# A helical minibinder on the strands of a DUF1905 protein

A phenylalanine lay exposed on a strand of our target, a DUF1905 domain-containing protein, with a proline nearby and acidic side chains around them. Against this surface sat the third and fourth helices of a 75-residue minibinder. Every structure and outcome here came from a model's prediction, and none from an experiment.

The target: MTEDDVSESWPLLGDPHEVTGFIEPMVWGRSRYTVLRVPASLVAAAEEAATRRVAGRLEDVAVNLALTRAPVIDDTFVWAGSSLLRRLRLETGDPVTGWLAPVDPDEVPVPDDLAEALAAAGLRERWDLQPPATRRRQLVPVDGAGTAATRARRIEALLRSL

The starting binder: MTFDEFFARYGGLSAADFRRELQKFVADMDPAGVAQLFKDIRELRDKDPGAYRYNKQVLYEVTRAHIARLGAAAR

A model of the two together, with the target as the first chain:
Amino acid sequence: MTEDDVSESWPLLGDPHEVTGFIEPMVWGRSRYTVLRVPASLVAAAEEAATRRVAGRLEDVAVNLALTRAPVIDDTFVWAGSSLLRRLRLETGDPVTGWLAPVDPDEVPVPDDLAEALAAAGLRERWDLQPPATRRRQLVPVDGAGTAATRARRIEALLRSL
Amino acid sequence: MTFDEFFARYGGLSAADFRRELQKFVADMDPAGVAQLFKDIRELRDKDPGAYRYNKQVLYEVTRAHIARLGAAAR
């Protein structure tokens, strides 16, 4: 997806903010997480727009992420979980460049091929009734597919889960 | 000195020696210099993955430590 595709998919509620940082480990209790710290200017813009959700591009990959805080880290961050890192082709310690902007947390655009599949199966209403967070989670495997064949299989699996 | 010139000169050293030179290189960077350094490290990763991987841990540790020093000084 391009920058134009990002703004078409998630209408921006503020200006893009440059994001530069590292994929960093965060130890919390007995667990080790991976995170990306975000600039204070982005956090302020999201607060002004009354949202914690941001979208943009990291390493030319379109992303939609939640701003998060935790007691063991003094900066606001986004989770850089294994699915995101695989899409970015990054690992702990790697630098990241890109941009993020505040977006509506309830906006979950449906890719054209999924929209067609939902309509053909008569499942669009069931999809729409799910909470936004659930819809975003279900899209992750579809968005992360590396081939058209894999993507089609993941769309079929998504439909069966409805 | 640019990061490219710095890395051409010192990027092949031992981890300990590269760390010492990198610490000197970043010591006076302000936040704008650090932002440029991120872009330079990313470019190195893309252009020469082997040299990046060889130096990755030092690049991360030294840069992160300098960012922490900049944050402490701002308080």
């Amino acid at each position: 997806m391009t920058e134009d595709d990002v703004s078409e998919s998630w209408p921006l509620l503020g200006d893009p903010h440059e994001v530069t940082g590292f994929i960093e480990p965060m130890v919390w209790g007995r667990s080790r997480y991976t995170v990306l710290r975000v600039p204070a200017s982005l956090v302020a813009a999201a607060e002004e727009a009354a949202t914690r959700r941001v979208a943009g591009r990291l390493e030319d990959v379109a992303v939609n992420l939640a701003l998060t805080r935790a007691p063991v880290i003094d900066d606001t961050f986004v989770w850089a979980g294994s699915s995101l890192l695989r899409r970015l082709r990054l690992e702990t310690g790697d630098p990241v460049t890109g941009w993020l902007a505040p977006v509506d947390p309830d906006e979950v655009p449906v890719p054209d091929d999924l929209a067609e599949a939902l309509a053909a199966a008569g499942l669009r209403e069931r999809w729409d009734l799910q909470p936004p967070a659930t819809r975003r989670r279900q899209l992750v495997p579809v968005d992360g597919a590396g081939t058209a064949a894999t993507r089609a299989r993941r769309i079929e699996a998504l439909l069966r889960s409805l | 000195m640019t990061f490219d010139e710095f890395f051409a000169r010192y990027g092949g050293l031992s981890a300990a020696d590269f760390r010492r030179e990198l610490q000197k290189f970043v010591a006076d960077m302000d936040p704008a210099g650090v932002a440029q350094l991120f872009k330079d490290i990313r470019e190195l990763r893309d252009k020469d993955p082997g040299a990046y991987r060889y130096n990755k841990q030092v690049l991360y540790e030294v840069t992160r430590a300098h960012i922490a020093r900049l944050g402490a000084a701002a308080r």

Mutations were always in the binder, and the residues they touched were the target's. Each mutant was built on the best design so far and compared with it.

## Helix 4 and the turn around Gly93

We begin with lysine 56 to arginine, together with tyrosine 60 to histidine. Lys56 had formed salt bridges with the target's Glu91 and Asp94, hydrogen-bonded to the Thr92 backbone and rested on Gly93. Tyr60 had covered Phe22, Glu24 and Gly93. Predicted affinity went down. The mutant could not be placed with confidence, so contacts offered no explanation, and neither mutation could be blamed alone.

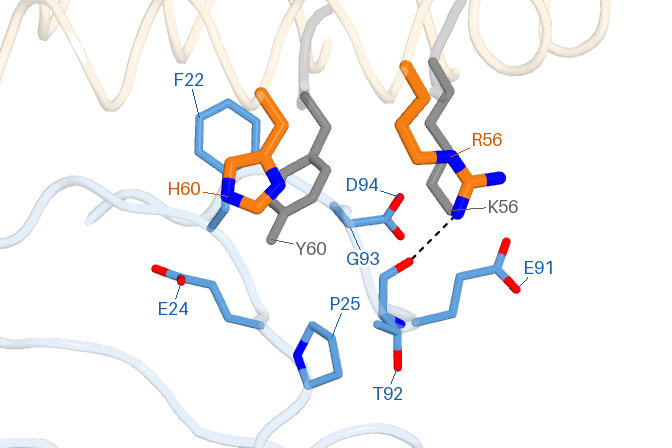
Lysine 56 to arginine and tyrosine 60 to histidine, with old side chains gray, new ones orange, and target residues including Phe22, Glu24, Glu91 and Asp94 blue. Only one of the repeated predictions is pictured each time, with dashes for its possible hydrogen bonds; the discussion ignores those that don't recur across predictions.

Next came tyrosine 52 to leucine. The tyrosine had hydrogen-bonded to the target's Asp94 and lain against Pro95. With leucine in place, the target was predicted to be engaged far worse. No reliable pose emerged, but leucine lacks both the hydroxyl and the flat ring, and either loss may have mattered.

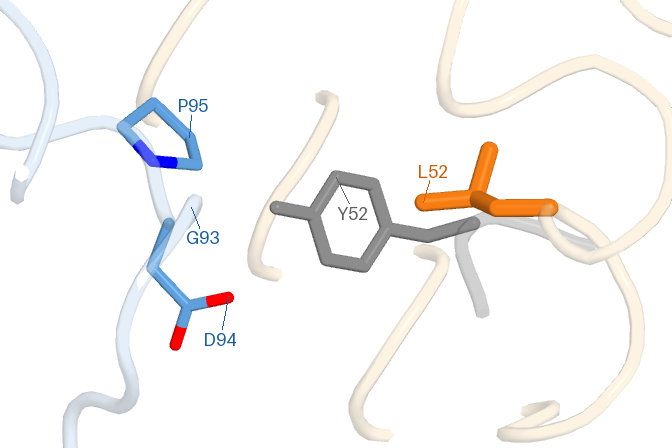
Tyrosine 52 to leucine, beside the target's Gly93, Asp94 and Pro95.

Lysine 56 to histidine replaced the side chain that spanned the target from Glu91 to Asp94. This mutant was expected to bind about as avidly as the starting design, which remained the best so far. Histidine only grazed Thr92 and Asp94, and the binder's Lys39 lost its salt bridge to Glu18. Perhaps these bridges added little, as often happens where water competes for the charges.

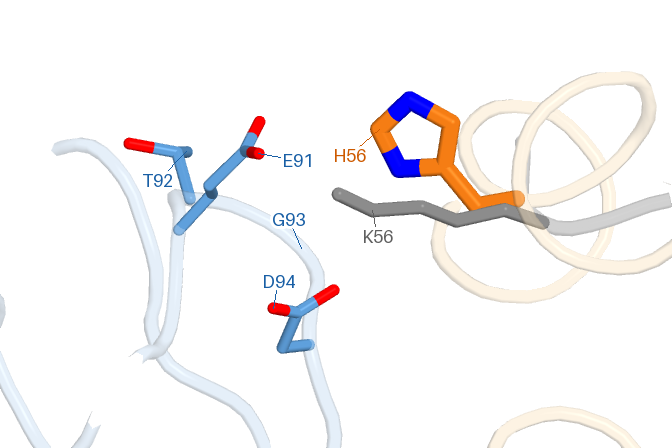
Lysine 56 to histidine, with the target's Glu91, Thr92, Gly93 and Asp94.

## Helix 3 over Gly21

Phenylalanine 38 to leucine changed a residue that had sat on the target's Thr20, Gly21 and Phe22. The computed binding verdict was strongly favorable, and leucine was carried forward. It kept those contacts and reached Pro95. Elsewhere, the binder's Arg64 settled against Glu24 and its Ile67 against Phe22, while its Arg42 let go of Thr97. A smaller aliphatic group probably fitted this stretch of strand better than a rigid ring.

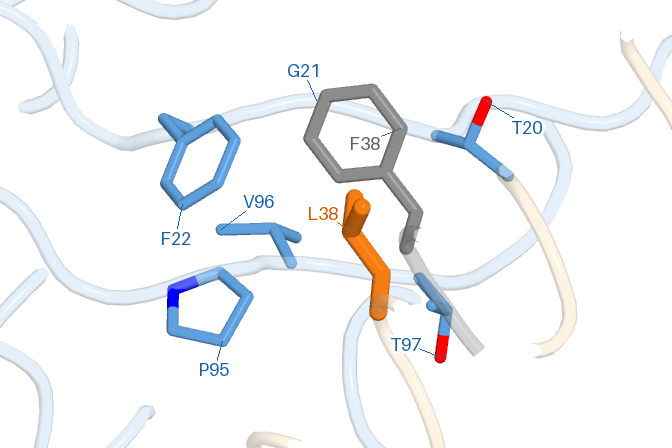
Phenylalanine 38 to leucine, among the target's Thr20, Gly21, Phe22 and Pro95.

## The edges of the interface

Aspartate 46 to arginine came with glycine 71 to lysine. Neither original residue had touched the target consistently. Predicted affinity went up, and both mutations were kept. Lys71 formed salt bridges with Asp74 and Asp75 in a target loop, while Arg46 found no lasting partner. The bridges were a plausible reason, although the pair also made the binder more positive toward an acidic surface, and this mutant could not separate the effects.

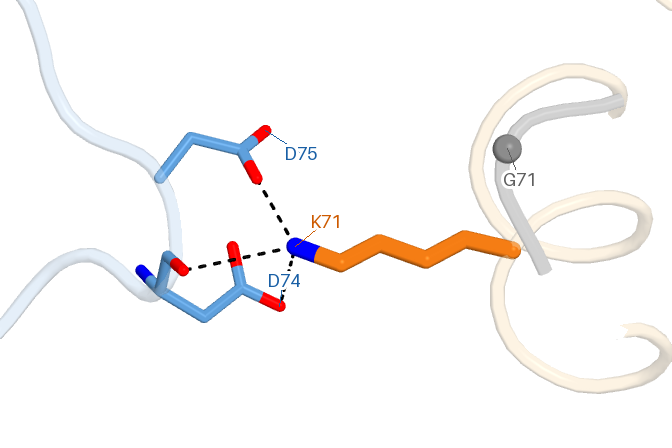
Glycine 71 to lysine, near the target's Asp74 and Asp75.

Lysine 71 to leucine then changed only the residue bridging those aspartates. In the model, the target was engaged far worse than by the best design so far. Leucine merely brushed Asp75, and although the binder's Ile67 gained contact with Phe22, that did not compensate. This suggested that the positive charge facing the loop mattered in its own right.

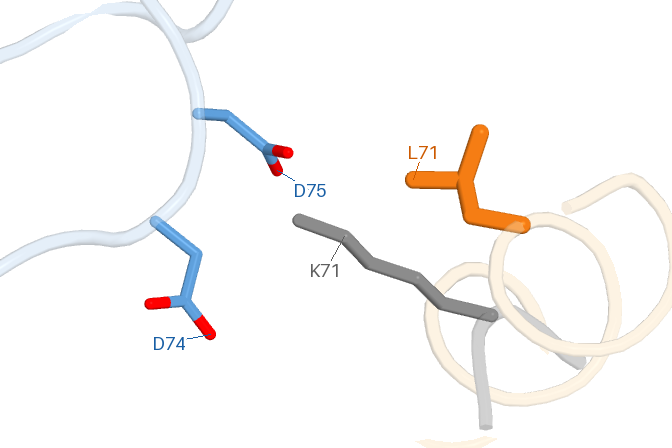
Lysine 71 to leucine, near the target's Asp74 and Asp75.

Isoleucine 41 to methionine was paired with lysine 71 to arginine. Ile41 had leaned on the target's Pro95, and Lys71 had held the acidic loop. The mutant was expected to bind about as avidly as the best design so far, and was not kept. Met41 reached both Phe22 and Pro95. Arg71 bridged to Asp75 alone and pressed against the target's like-charged Arg37, while the binder's Lys39, Arg42 and Tyr52 lost contacts. Gains and losses may have cancelled.

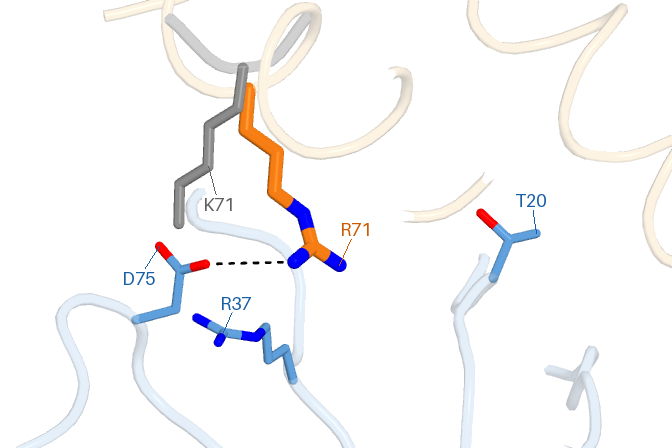
Lysine 71 to arginine, with the old binder laid onto the new pose, near the target's Thr20, Arg37 and Asp75.

Lysine 39 to asparagine came with isoleucine 67 to phenylalanine. Lys39 had paired with the target's Glu18, and Ile67 had just skimmed Phe22. The predicted binding verdict was unfavorable. Asn39 made only glancing contact with Thr97, Phe67 found nothing stable to rest on, and the binder's Arg42 lost its packing against Glu59 and its hydrogen bond to Thr97. A weakened polar network might explain this, but either mutation could have been responsible.

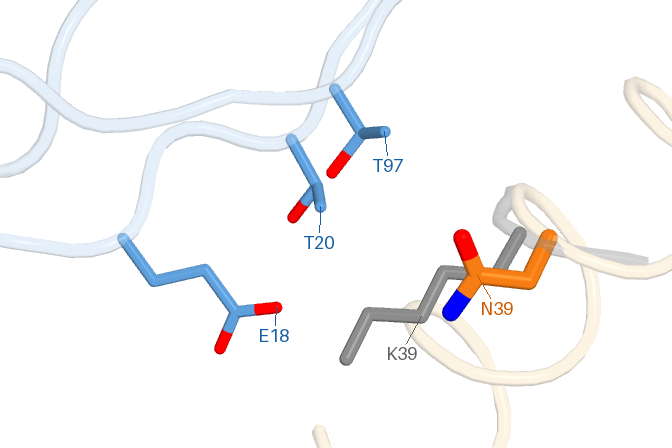
Lysine 39 to asparagine, with the target's Glu18, Thr20 and Thr97.

## Between Phe22 and Pro95

Leucine 59 to methionine altered a binder residue that had scarcely reached the target's Phe22. Predicted affinity stayed about level, and leucine remained. Methionine touched the ring just as lightly. At the target's Glu24, the binder's Tyr60 gained a hydrogen bond and its Arg64 lost packing. The position seemed too marginal for so mild a swap to register.

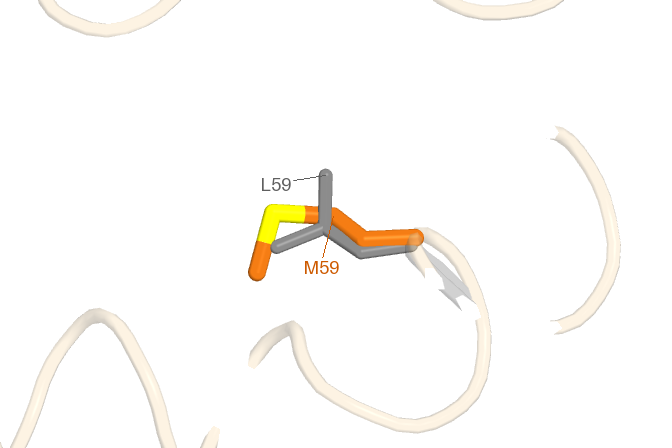
Leucine 59 to methionine, with no target residue close enough to be drawn.

Tyrosine 52 to lysine brought us back to the ring that met the target's Asp94 and Pro95. With lysine there, modelled engagement of the target was far worse. You might have expected it to pair with the aspartate, but it made no persistent contact, and the binder's Arg42 and Lys56 lost interactions with Thr97 and Thr92, respectively. Taken with the leucine mutant, this suggested that neither charge nor hydrophobicity alone could replace a ring carrying a hydroxyl.

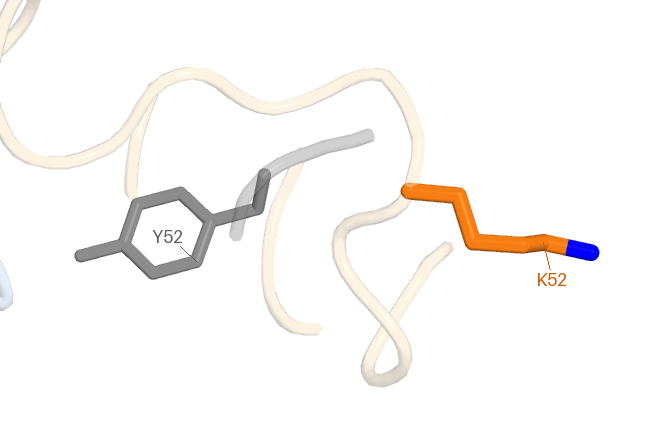
Tyrosine 52 to lysine, with the old binder laid onto the new pose and no target residue near enough to be drawn.

Isoleucine 41 to phenylalanine was combined with arginine 45 to tryptophan. Ile41 had rested on the target's Pro95, and Arg45 by now lay against Asp94 in a salt bridge. This binder was expected to bind far less avidly than the best design so far. Its pose was too uncertain to read. The large rings may have crowded the area around Pro95, though their separate effects were unknown.

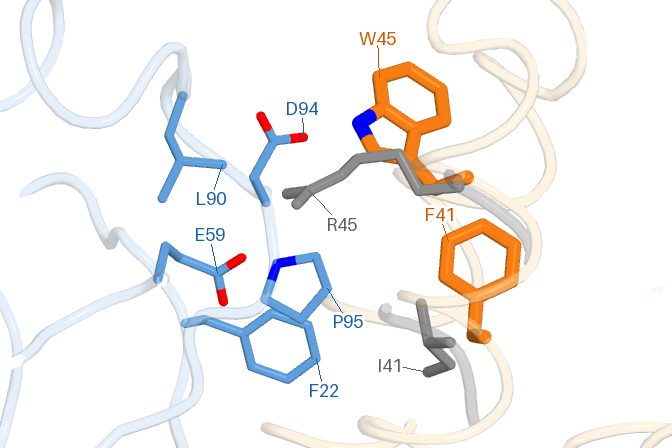
Isoleucine 41 to phenylalanine and arginine 45 to tryptophan, laid onto the earlier design's pose, near the target's Phe22, Glu59, Asp94 and Pro95.

## Arginines facing Glu24, Glu59 and Asp94

Arginine 64 to valine removed a side chain that had bridged to the target's Glu24 while lying against its Arg37. The computed binding verdict was neutral, so arginine stayed. Valine nestled against Phe22. Losing an attraction was plausibly offset by losing a repulsion and adding hydrophobic contact.

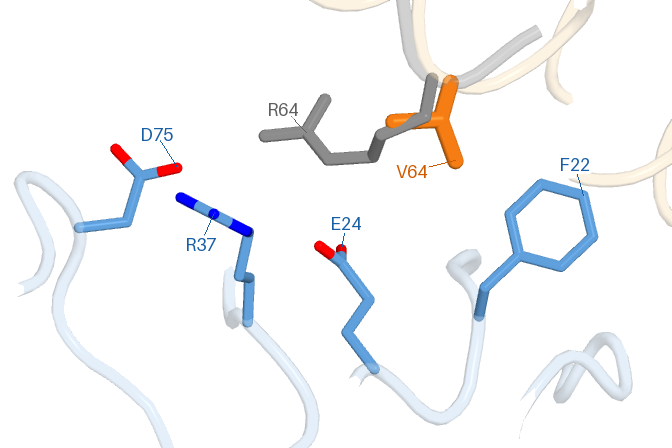
Arginine 64 to valine, with the target's Phe22, Glu24, Arg37 and Asp75.

Next was arginine 42 to methionine. The arginine had stretched across the target's Glu59, Pro95 and Thr97, with a salt bridge to the glutamate and a hydrogen bond to the threonine. Predicted affinity was essentially flat, and the mutation was left behind. Methionine lay along Pro95, Val96 and Thr97, and the binder's Ile67 closed in on Phe22. Nonpolar packing apparently could stand in for the polar bonds.

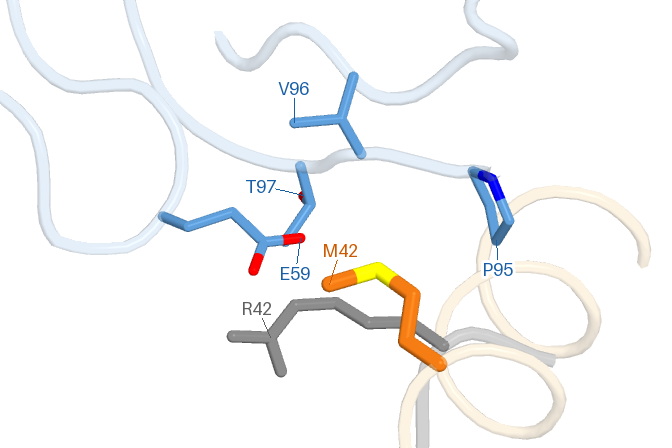
Arginine 42 to methionine, beside the target's Glu59, Pro95, Val96 and Thr97.

Arginine 45 to valine shortened a residue that had bridged to the target's Asp94. The target was predicted to be engaged about as well, and the best design so far was unchanged. Valine had no regular partner, but the binder's Arg46 picked up Glu59 and its Arg42 moved a hydrogen bond from Thr97 to the Pro95 backbone. The neighbors seemed able to cover the loss.

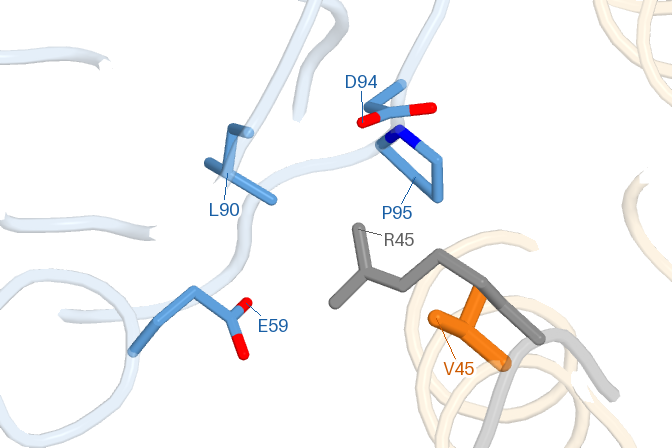
Arginine 45 to valine, near the target's Glu59, Leu90, Asp94 and Pro95.

## The strand from Thr20 to Phe22

Leucine 38 to isoleucine moved a branch point in the side chain. In the best design so far, leucine had covered the target's Thr20, Gly21 and Phe22, but no longer Pro95. The mutant was expected to bind more avidly, and it was carried forward. Isoleucine held the strand and reached Pro95 as well, so branching nearer the backbone probably filled that space more snugly.

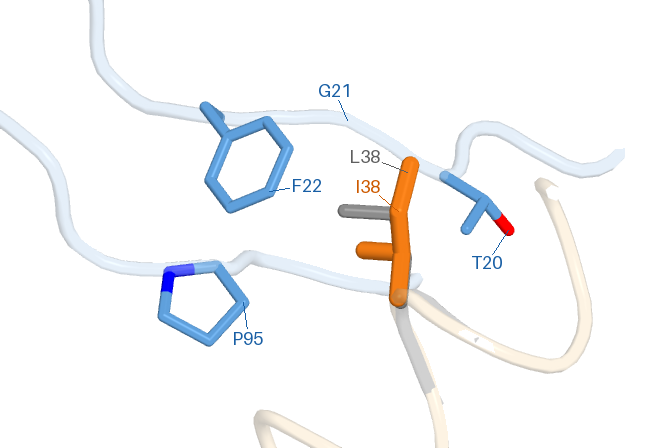
Leucine 38 to isoleucine, among the target's Thr20, Gly21, Phe22 and Pro95.

Isoleucine 38 to phenylalanine put the starting residue in place of the one spanning that strand and Pro95. The predicted binding verdict was strongly unfavorable, and isoleucine stayed. The ring touched Thr20, Gly21 and Phe22 but missed Pro95, and the binder's Lys71 lost a hydrogen bond to the Asp74 backbone. As in the earlier comparison with leucine, the ring appeared to be a poor fit.

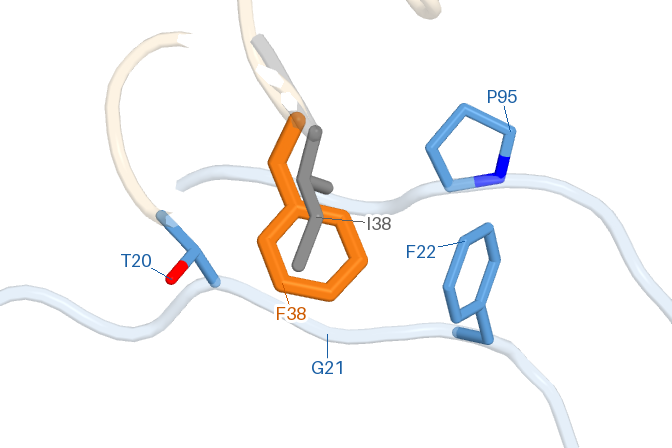
Isoleucine 38 to phenylalanine, with the target's Thr20, Gly21, Phe22 and Pro95.

## The whole interface

The best design overall carried phenylalanine 38 to isoleucine, aspartate 46 to arginine and glycine 71 to lysine. It was predicted to bind far better than the start, with a confidently modelled interface.

Its sequence: MTFDEFFARYGGLSAADFRRELQKFVADMDPAGVAQLIKDIRELRRKDPGAYRYNKQVLYEVTRAHIARLKAAAR

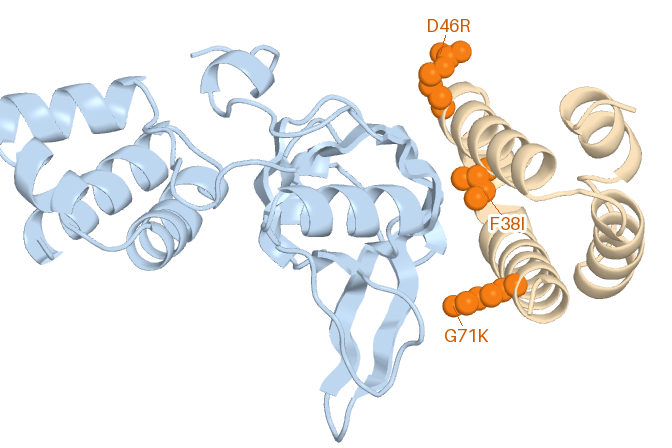
The final complex, with the target pale blue, the binder pale orange and the side chains that differ from the start as orange spheres.

So what did this target want? The predictions favored a branched aliphatic residue at binder position 38, isoleucine ahead of leucine, between the target's Phe22 and Pro95. They favored tyrosine at 52, against Asp94 and Pro95, and a positive charge at 71, facing Asp74 and Asp75. The binder's Ile41, Tyr60 and Thr63 completed the central packing, though none was tested alone.

Binder positions 42, 45, 56 and 64 each tolerated a substitution that removed salt bridging, so those pairings looked negotiable. The predictions argued against phenylalanine at 38, leucine or lysine at 52, leucine at 71, and large aromatic rings at 41 and 45 together.